# Recognizing a charged helical surface with an antibody Fv

A helical surface that mixes acidic, basic and aromatic side chains asks a binder to satisfy opposite charges while covering the nonpolar ground between them. Such a site lies on coiled-coil-helix-coiled-coil-helix domain-containing protein 7 from Neoptera. All structures and binding effects described here are computed, and none has been measured.

Target sequence: MAKLSNPNAARLNPCLKEQEQSYECLNKNGFDHEKCEKYFDNYNTCKKFWGQVSRNRRSKGIQPYLPDVEEREKIKAEYFKNVMDN

Starting Fv: VH: QVQLVQSGAEVKKPGASVKVSCKASGYTSTKYSMHWVRQAPGQGLEWMGETLTGLGLTTYNEKFKGKATMTRDTSTSTAYMELSSLRSEDTAVYYCTISPDYNDYLDYWGQGTLVTVSS VL: DIVMTQTPLSLSVTPGQPASISCRSSQSLRDFFGRLLLEWYLQKPGQSPKLLIYKGSNRASGVPDRFSGSGSGTGFTLKISRVEAEDVGVYYCFQHFDDPPTFGGGTKLEIK

Folding the sequences together gives this model.
């Protein structure tokens, strides 16, 4: 599997890095899921975040529903600021 | 240790609204989601929506968009679900439930709130 | 929406005997990592549902080892090796692989 060599993969999957890190852990540990639980948690959190962002944008009619790669860091920063303010 | 205590049973007429509360205690993190699940009399469980508490993002099951409004008050650790334009088919027990770390495992459940809608 | 189909709708079991409950999903619940995003809940009479099994086969805290779960992506089984009186209630499977998360229709377990 060619990592970071497919720019369309990052465009379509906002959690590509987290997914690859989880897979690397599995490969290093003979697919022992318990040894990789921290990486799965990070991937799950990433998926939940971008899934909710996309659903919220769909409900408001803001396209593209999944933000473009260039906007993702700004959007993450905006939501992280809201978490810190709570 | 973790406790979810819901507001008491409600009897409402068609067309009214109701707001169910769910107070969480014993849970110190804001990294959790609050889910709402309904169970009509003699029926199964039905997922209504969730709020990512730390992020303030809410997602509704399309079936309940426009019917349910889910909010929360982090200062009192209380989640709310308001049901509008009540009809007899909205009669059900409504549960709140917490998923730690946004993992979607419905780990901790409130005791349920019966909402009865009758004319 | 992913449809979750449970069988049987109900079963009556003599105490001490095994029980088996099936759940089938309309599409695979196996994620990229090979995890099955399927849980089992038990709702005892007059009580709220309680988590029993997560990720297809992992027992939640405090769940007796007579409960076991297995699955193959679209077919899932909950087994009770020896049924006890406190196991009475309705068992639900639940998927969170795709939105919206959905429950199965439930399987009522009774003591005969």
């Amino acid at each position: 599997m060619a990592k970071l060599s497919n720019p369309n993969a990052a465009r379509l999957n906002p959690c590509l890095k987290e997914q690859e890190q989880s897979y690397e852990c599995l490969n290093k540990n003979g697919f022992d899921h318990e040894k990789c639980e921290k990486y799965f948690d990070n991937y799950n959190t990433c998926k939940k975040f971008w899934g909710q962002v996309s659903r919220n944008r769909r409900s408001k009619g803001i396209q593209p529903y999944l933000p473009d790669v260039e906007e993702r860091e700004k959007i993450k920063a905006e939501y992280f600021k809201n978490v810190m303010d709570n | 240790q973790v406790q979810l205590v819901q507001s008491g049973a409600e009897v409402k007429k068609p067309g009214a609204s109701v707001k169910v509360s769910c107070k969480a205690s014993g849970y110190t993190s804001t990294k959790y989601s609050m889910h709402w699940v309904r169970q009509a009399p003699g029926q199964g469980l039905e997922w209504m929506g969730e709020t990512l508490t730390g992020l303030g993002l809410t997602t509704y099951n399309e079936k309940f968009k426009g019917k349910a409004t889910m909010t929360r008050d982090t200062s009192t650790s209380t989640a709310y679900m308001e049901l509008s334009s009540l009809r007899s088919e909205d009669t059900a027990v409504y549960y709140c439930t917490i998923s730690p770390d946004y993992n979607d495992y419905l780990d901790y459940w409130g005791q349920g709130t019966l909402v009865t809608v009758s004319s | 929406d992913i449809v979750m189909t449970q069988t049987p709708l109900s079963l009556s079991v003599t105490p001490g005997q095994p029980a088996s409950i099936s759940c089938r999903s309309s599409q695979s619940l196996r994620d990229f990592f090979g995890r099955l995003l399927l849980e089992w809940y038990l709702q005892k009479p007059g009580q709220s549902p309680k988590l029993l099994i997560y990720k297809g086969s992992n027992r939640a805290s405090g769940v007796p080892d007579r409960f076991s779960g297995s699955g193959s992506g679209t077919g899932f089984t909950l087994k009770i090796s020896r049924v006890e009186a406190e196991d009475v209630g309705v068992y639900y499977c639940f998927q969170h692989f795709d939105d919206p998360p959905t429950f199965g229709g439930g399987t009522k377990l009774e003591i005969k």

Binder residues carry H: or L: for the heavy or light chain, and target residues have no prefix. Numbering runs sequentially along each chain, without an antibody scheme.

Initially, the light chain meets Y23, E37, F40 and Y43, while the heavy chain surrounds K48 and Q52 and reaches Y79. Each variant is built on, and compared with, the best design so far, called the incumbent.

## 1. Aromatic residues in CDR-H3 and CDR-L1

H:Y102S with L:F32D is predicted to strengthen binding. The tyrosine's contact with K48 gives way to a backbone hydrogen bond with D41. The phenylalanine's contacts with Q19 and Y23 give way to a backbone hydrogen bond with Y23. Smaller polar residues may let the loops settle differently, but the pose shifts and neither change can take sole credit. Both are kept.

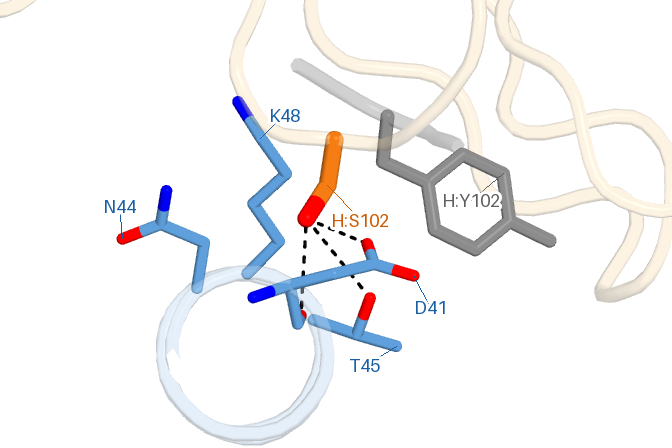
H:Y102S near D41 and K48, with the old binder laid onto the new pose, the old side chain gray, the new one orange and target residues blue. In every panel, a dashed line is a polar contact in that particular model; a bond that most other predictions lack is treated as absent in the text.

## 2. Positions in CDR-H1 and CDR-H2

With H:K31H, H:L52W and H:T59E, computed binding goes down sharply. In the incumbent, H:L52 rests against T45 and K48, while H:K31 grazes D41 and H:T59 grazes R55. The variant cannot be placed reliably, so crowding by tryptophan is only a conjecture. The incumbent stays.

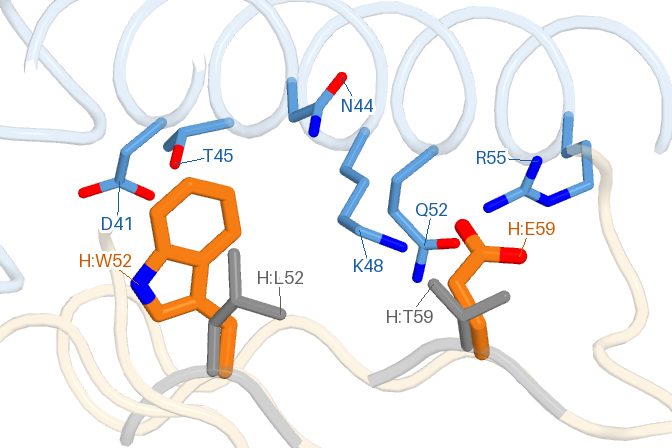
H:L52W and H:T59E laid onto the earlier pose, near T45, K48, Q52 and R55.

## 3. Redistributing acidic groups

The variant carrying H:E50V, H:S102D and L:G34E is predicted to bind far more weakly and is discarded. Valine cannot keep the salt bridge from H:E50 to K48. New carboxylates also replace H:S102, beside D41, and L:G34, which brushes target H33. Repulsion from this acidic stretch is plausible, but no dependable pose confirms it.

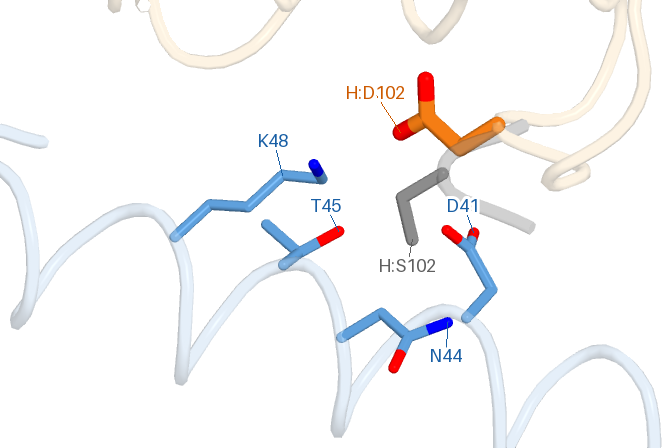
H:S102D laid onto the earlier pose, near D41, N44, T45 and K48.

## 4. Aspartates in CDR-H3 and CDR-L3

H:D101L and L:D99Y together make computed binding go up. H:D101 lies at the fringe of the like-charged D41, whereas leucine settles against T45. L:D99 has no stable partner in the incumbent, whereas tyrosine lies along R55 and hydrogen-bonds to it. The pair probably replaces poorly used charges with useful surface, although the pose also moves. Both changes carry forward.

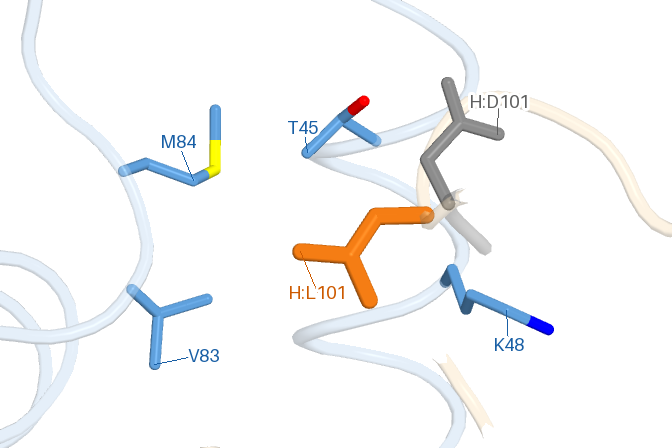
H:D101L near T45, K48 and V83, with the old binder laid onto the new pose.

## 5. A basic residue in CDR-H1

H:K31R leaves predicted binding essentially unchanged. Lysine and arginine both lean on V83, and this nonpolar partner offers nothing obvious to arginine's extra hydrogen-bond donors. Lysine stays.

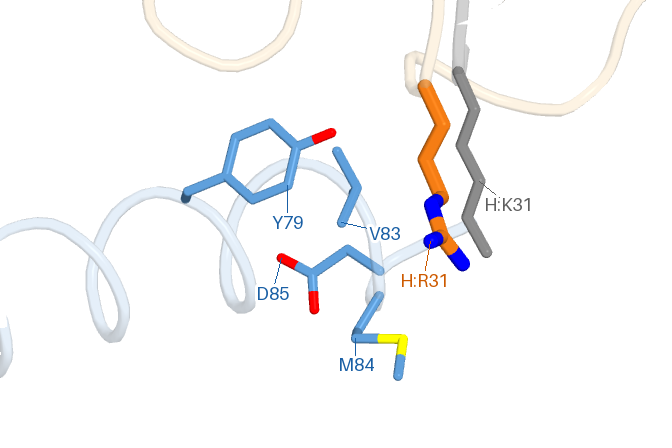
H:K31R near Y79, V83, M84 and D85.

## 6. Partners for K48 and R55

Computed binding holds about level with H:T59E and H:D104N. In CDR-H2, glutamate trades threonine's hydrogen bonds with Q52 and R55 for a salt bridge to R55, and L:Y99 loses its hydrogen bond to that arginine. In CDR-H3, the salt bridge to K48 becomes a hydrogen bond. The effects may cancel, or both may be small. Neither change is adopted.

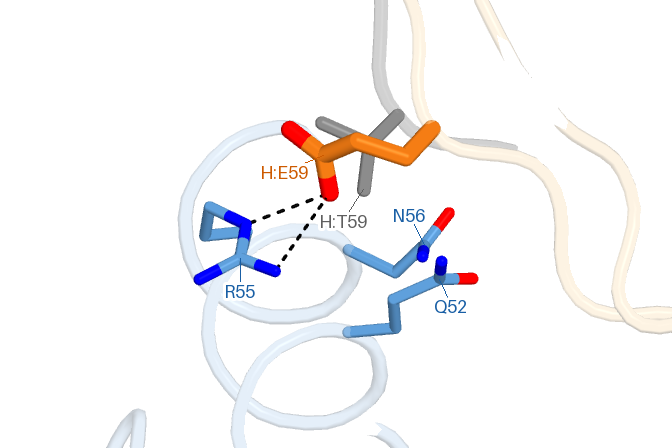
H:T59E beside Q52, R55 and N56.

## 7. Positions in CDR-L1 and CDR-L3

Combining L:D32W, L:R35V and L:Y99D is predicted to weaken binding. Tryptophan covers Q19 and Y23 but gives up hydrogen bonds with Y23 and Y43. Valine loses arginine's salt bridge to E37 and its contact with F40. The restored L:D99 pairs with R55 in place of tyrosine's packing and hydrogen bond. The pose shifts, and the cost cannot be assigned to one change. The incumbent stands.

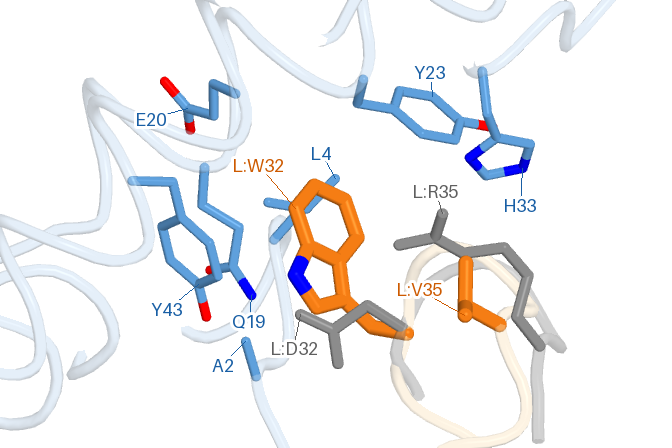
L:D32W and L:R35V near target Q19, Y23, H33 and Y43, with the old binder laid onto the new pose.

## 8. Small residues in CDR-H2 and CDR-H3

With H:G54R and H:S99L, computed binding goes down. Where glycine skims V83, arginine lies against Y79 and hydrogen-bonds to its backbone. Leucine loses serine's faint contact with K48 and finds no lasting partner. Losses elsewhere, including the hydrogen bond from H:T59 to R55, may outweigh the gains. Both changes are dropped.

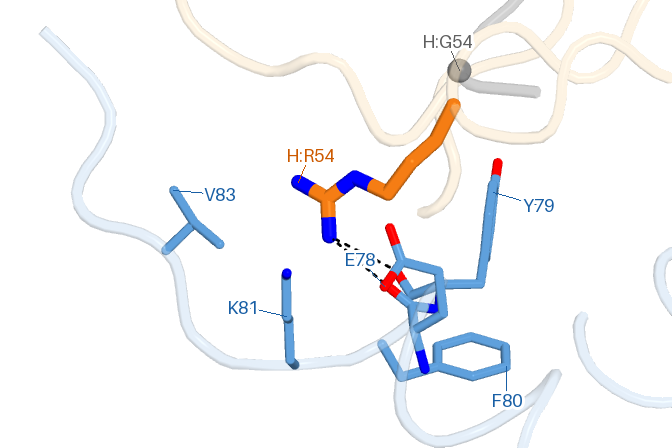
H:G54R near E78, Y79, F80 and V83.

## 9. A leucine in CDR-L1

L:L37R alone is predicted to strengthen binding. Leucine has no consistent contact, and arginine only just reaches N44, while H:L101 gains contact with K48. These contacts hardly explain the result, though longer-range attraction to the acidic stretch around D41 could contribute. The change joins the incumbent.

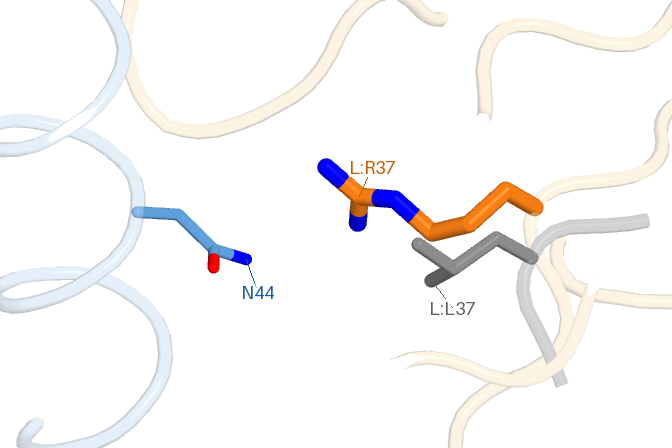
L:L37R beside N44.

## 10. Positions in CDR-H1, CDR-H2 and CDR-L2

The variant with H:S33L, H:G54A and L:N58R is predicted to bind more tightly. L:R58 forms salt bridges with E34 and E37, where asparagine has no regular partner. H:A54 keeps glycine's backbone hydrogen bond with N82 and adds contact with Y79. H:L33, like the serine it replaces, stays marginal near K48. Meanwhile, L:K55 gains a salt bridge to D41, and H:E50 switches from K48 to R55. Charge complementarity is a likely contributor, but no change is isolated. All three are kept.

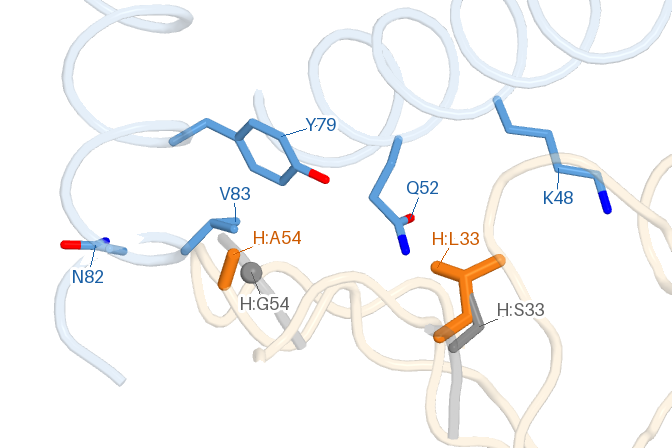
H:G54A and H:S33L with K48, Q52, Y79 and N82.

## 11. Polar residues in CDR-H3 and CDR-L1

H:S102I with L:D32E makes little difference to predicted binding. Isoleucine still touches D41 but loses backbone hydrogen bonds with N44 and T45. Glutamate hydrogen-bonds to Q19, Y23 and Y43, whereas the shorter aspartate now only brushes the tyrosines. One loop's gain may offset the other's loss, and the incumbent remains.

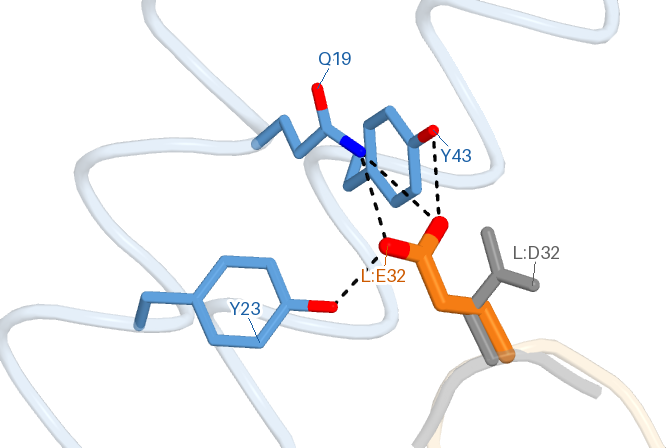
L:D32E among Q19, Y23 and Y43.

## 12. The CDR-H3 charge facing K48

After H:D104S, computed binding is about the same. A hydrogen bond replaces the salt bridge to K48, which also gains L:Y99 as a partner while losing H:N103 and L:H96. This lysine appears to accept several polar arrangements, with no strict need for a charge at this binder position. Aspartate is retained.

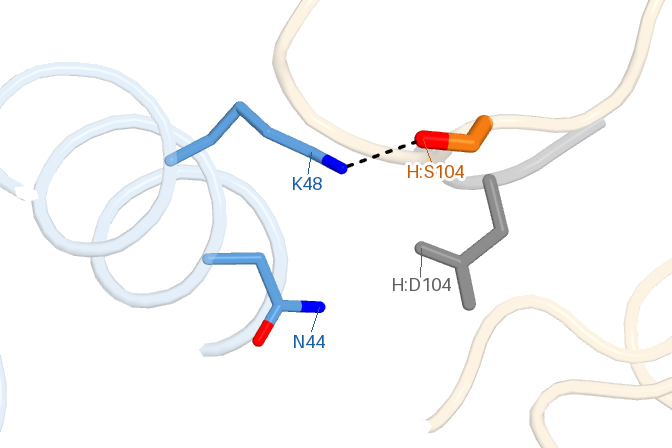
H:D104S beside N44 and K48.

## 13. Side-chain length in CDR-H2

H:A54M is predicted to weaken binding. Methionine reaches F49, F80 and V83 but surrenders alanine's contact with Y79 and its backbone hydrogen bond with N82. The neighboring H:L55 also loses E78. This isolated change suggests that a close fit matters more here than added hydrophobic surface. Alanine stays.

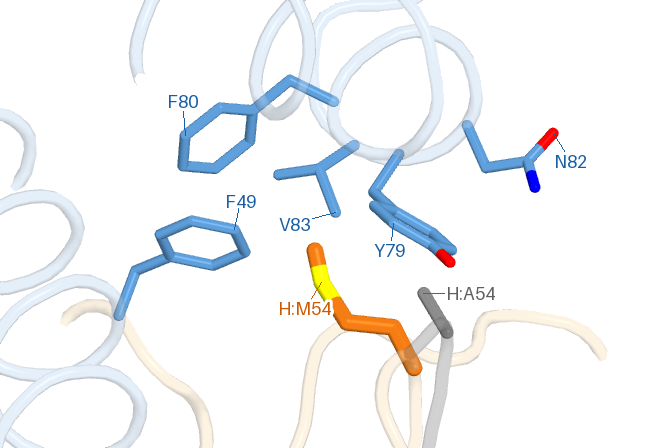
H:A54M among F49, Y79, F80, N82 and V83.

## 14. Positions in CDR-H2 and CDR-L2

Pairing H:L55F with L:R58K sends computed binding down. Phenylalanine keeps leucine's contacts with F49, E78 and Y79 and adds I75. Lysine holds E34 but loses E37, perhaps because its compact charged group cannot span the acids as arginine's does. Either change could be responsible, and neither is kept.

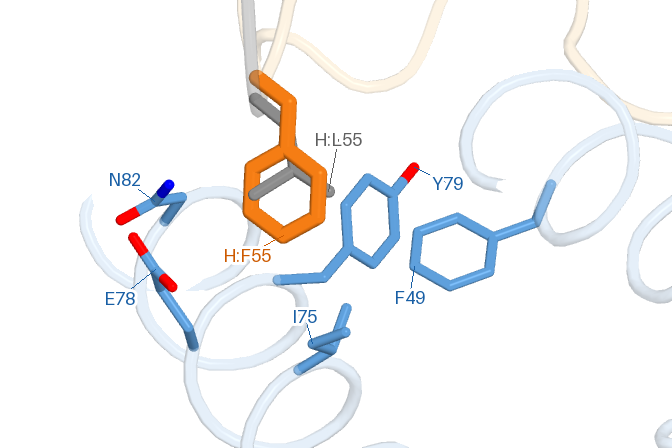
H:L55F near F49, I75, E78 and Y79.

## 15. Exchanging polar and nonpolar groups

H:T30S, H:L101Q and L:R35L together leave predicted binding roughly where it is. In CDR-H1, contact with N86 gives way to a hydrogen bond to the N82 backbone. In CDR-H3, glutamine replaces packing against T45, K48 and F49 with a backbone hydrogen bond to T45 and contact with Y79. In CDR-L1, leucine touches E37 and F40 but forfeits the salt bridges to E37 and D41. The contacts do not make clear why this costs so little. The incumbent is unchanged.

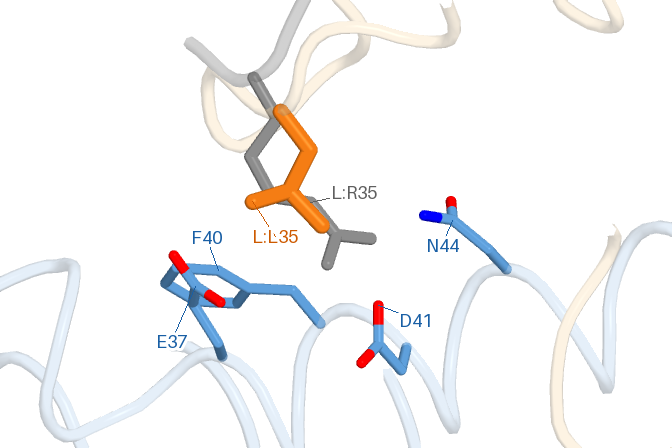
L:R35L near E37, F40, D41 and N44.

## 16. Aromatic rings in CDR-H2 and CDR-L1

With H:L55F and L:D32Y, the Fv is predicted to bind much more weakly. Phenylalanine again adds I75 to leucine's contacts. Tyrosine lies against Q19 and Y23 and hydrogen-bonds to both, where aspartate makes only glancing contact. K48 loses its bonds with H:N103 and L:H96, but the same losses are tolerated in variants 11 and 12, so the contacts leave this large drop unexplained. Both changes are rejected.

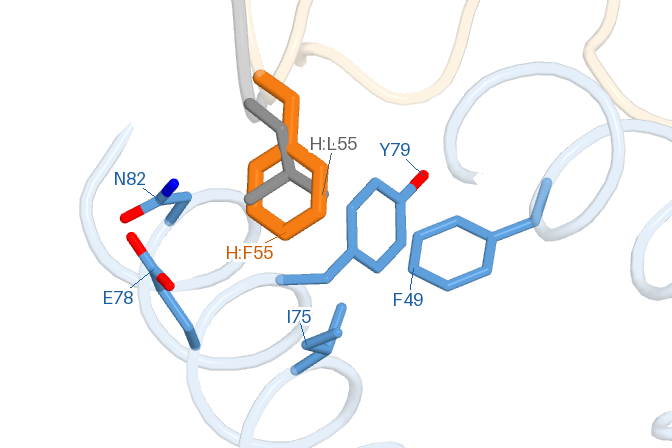
H:L55F with F49, I75, E78, Y79 and N82.

## What this target asks of a binder

The best design is variant 10, which has a confidently modelled interface and is predicted to bind far more tightly than the start. It carries H:S33L, H:G54A, H:D101L, H:Y102S, L:F32D, L:L37R, L:N58R and L:D99Y.

Final Fv: VH: QVQLVQSGAEVKKPGASVKVSCKASGYTSTKYLMHWVRQAPGQGLEWMGETLTALGLTTYNEKFKGKATMTRDTSTSTAYMELSSLRSEDTAVYYCTISPLSNDYLDYWGQGTLVTVSS VL: DIVMTQTPLSLSVTPGQPASISCRSSQSLRDDFGRLRLEWYLQKPGQSPKLLIYKGSRRASGVPDRFSGSGSGTGFTLKISRVEAEDVGVYYCFQHFDYPPTFGGGTKLEIK

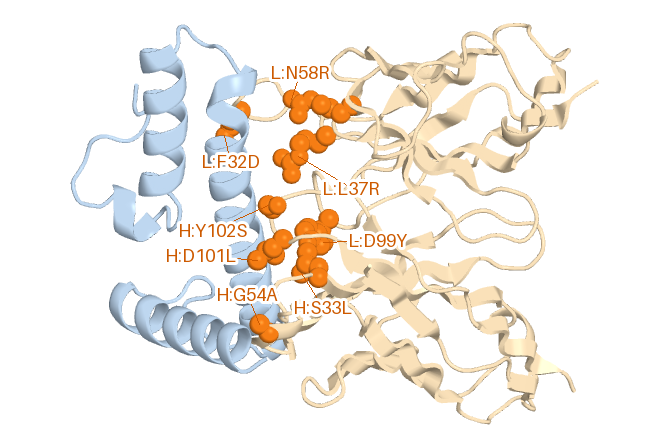
The whole final complex, with the target pale blue, the binder pale orange and side chains that differ from the start as orange spheres.

The predictions favor a positively charged light-chain surface opposite E34, E37 and D41. L:R35, L:K55 and L:R58 supply the salt bridges, although leucine can replace L:R35 in one combination. Nearby L:R37, which hydrogen-bonds to N44 in the final model, is the only gain traced to a single change, despite lying close to K47 and K48.

Around K48 and R55, the models favor polar partners, including H:E50, H:T59, H:D104 and L:Y99, with a neutral hydrogen-bonding residue also acceptable in place of H:D104. The small H:S102 sits against D41. Nonpolar contact comes from H:L52, H:L55 and H:L101 around F49, from a compact H:A54 against Y79, and from L:F33, never varied, among Y23, F40 and Y43.

The predictions argue against a long side chain in place of H:A54. Less certainly, because the changes come in combinations, they disfavor aromatic replacements for H:L52, H:L55 and L:D32, and extra acids facing the acidic stretch. On this surface, added contacts alone are a poor guide to computed binding.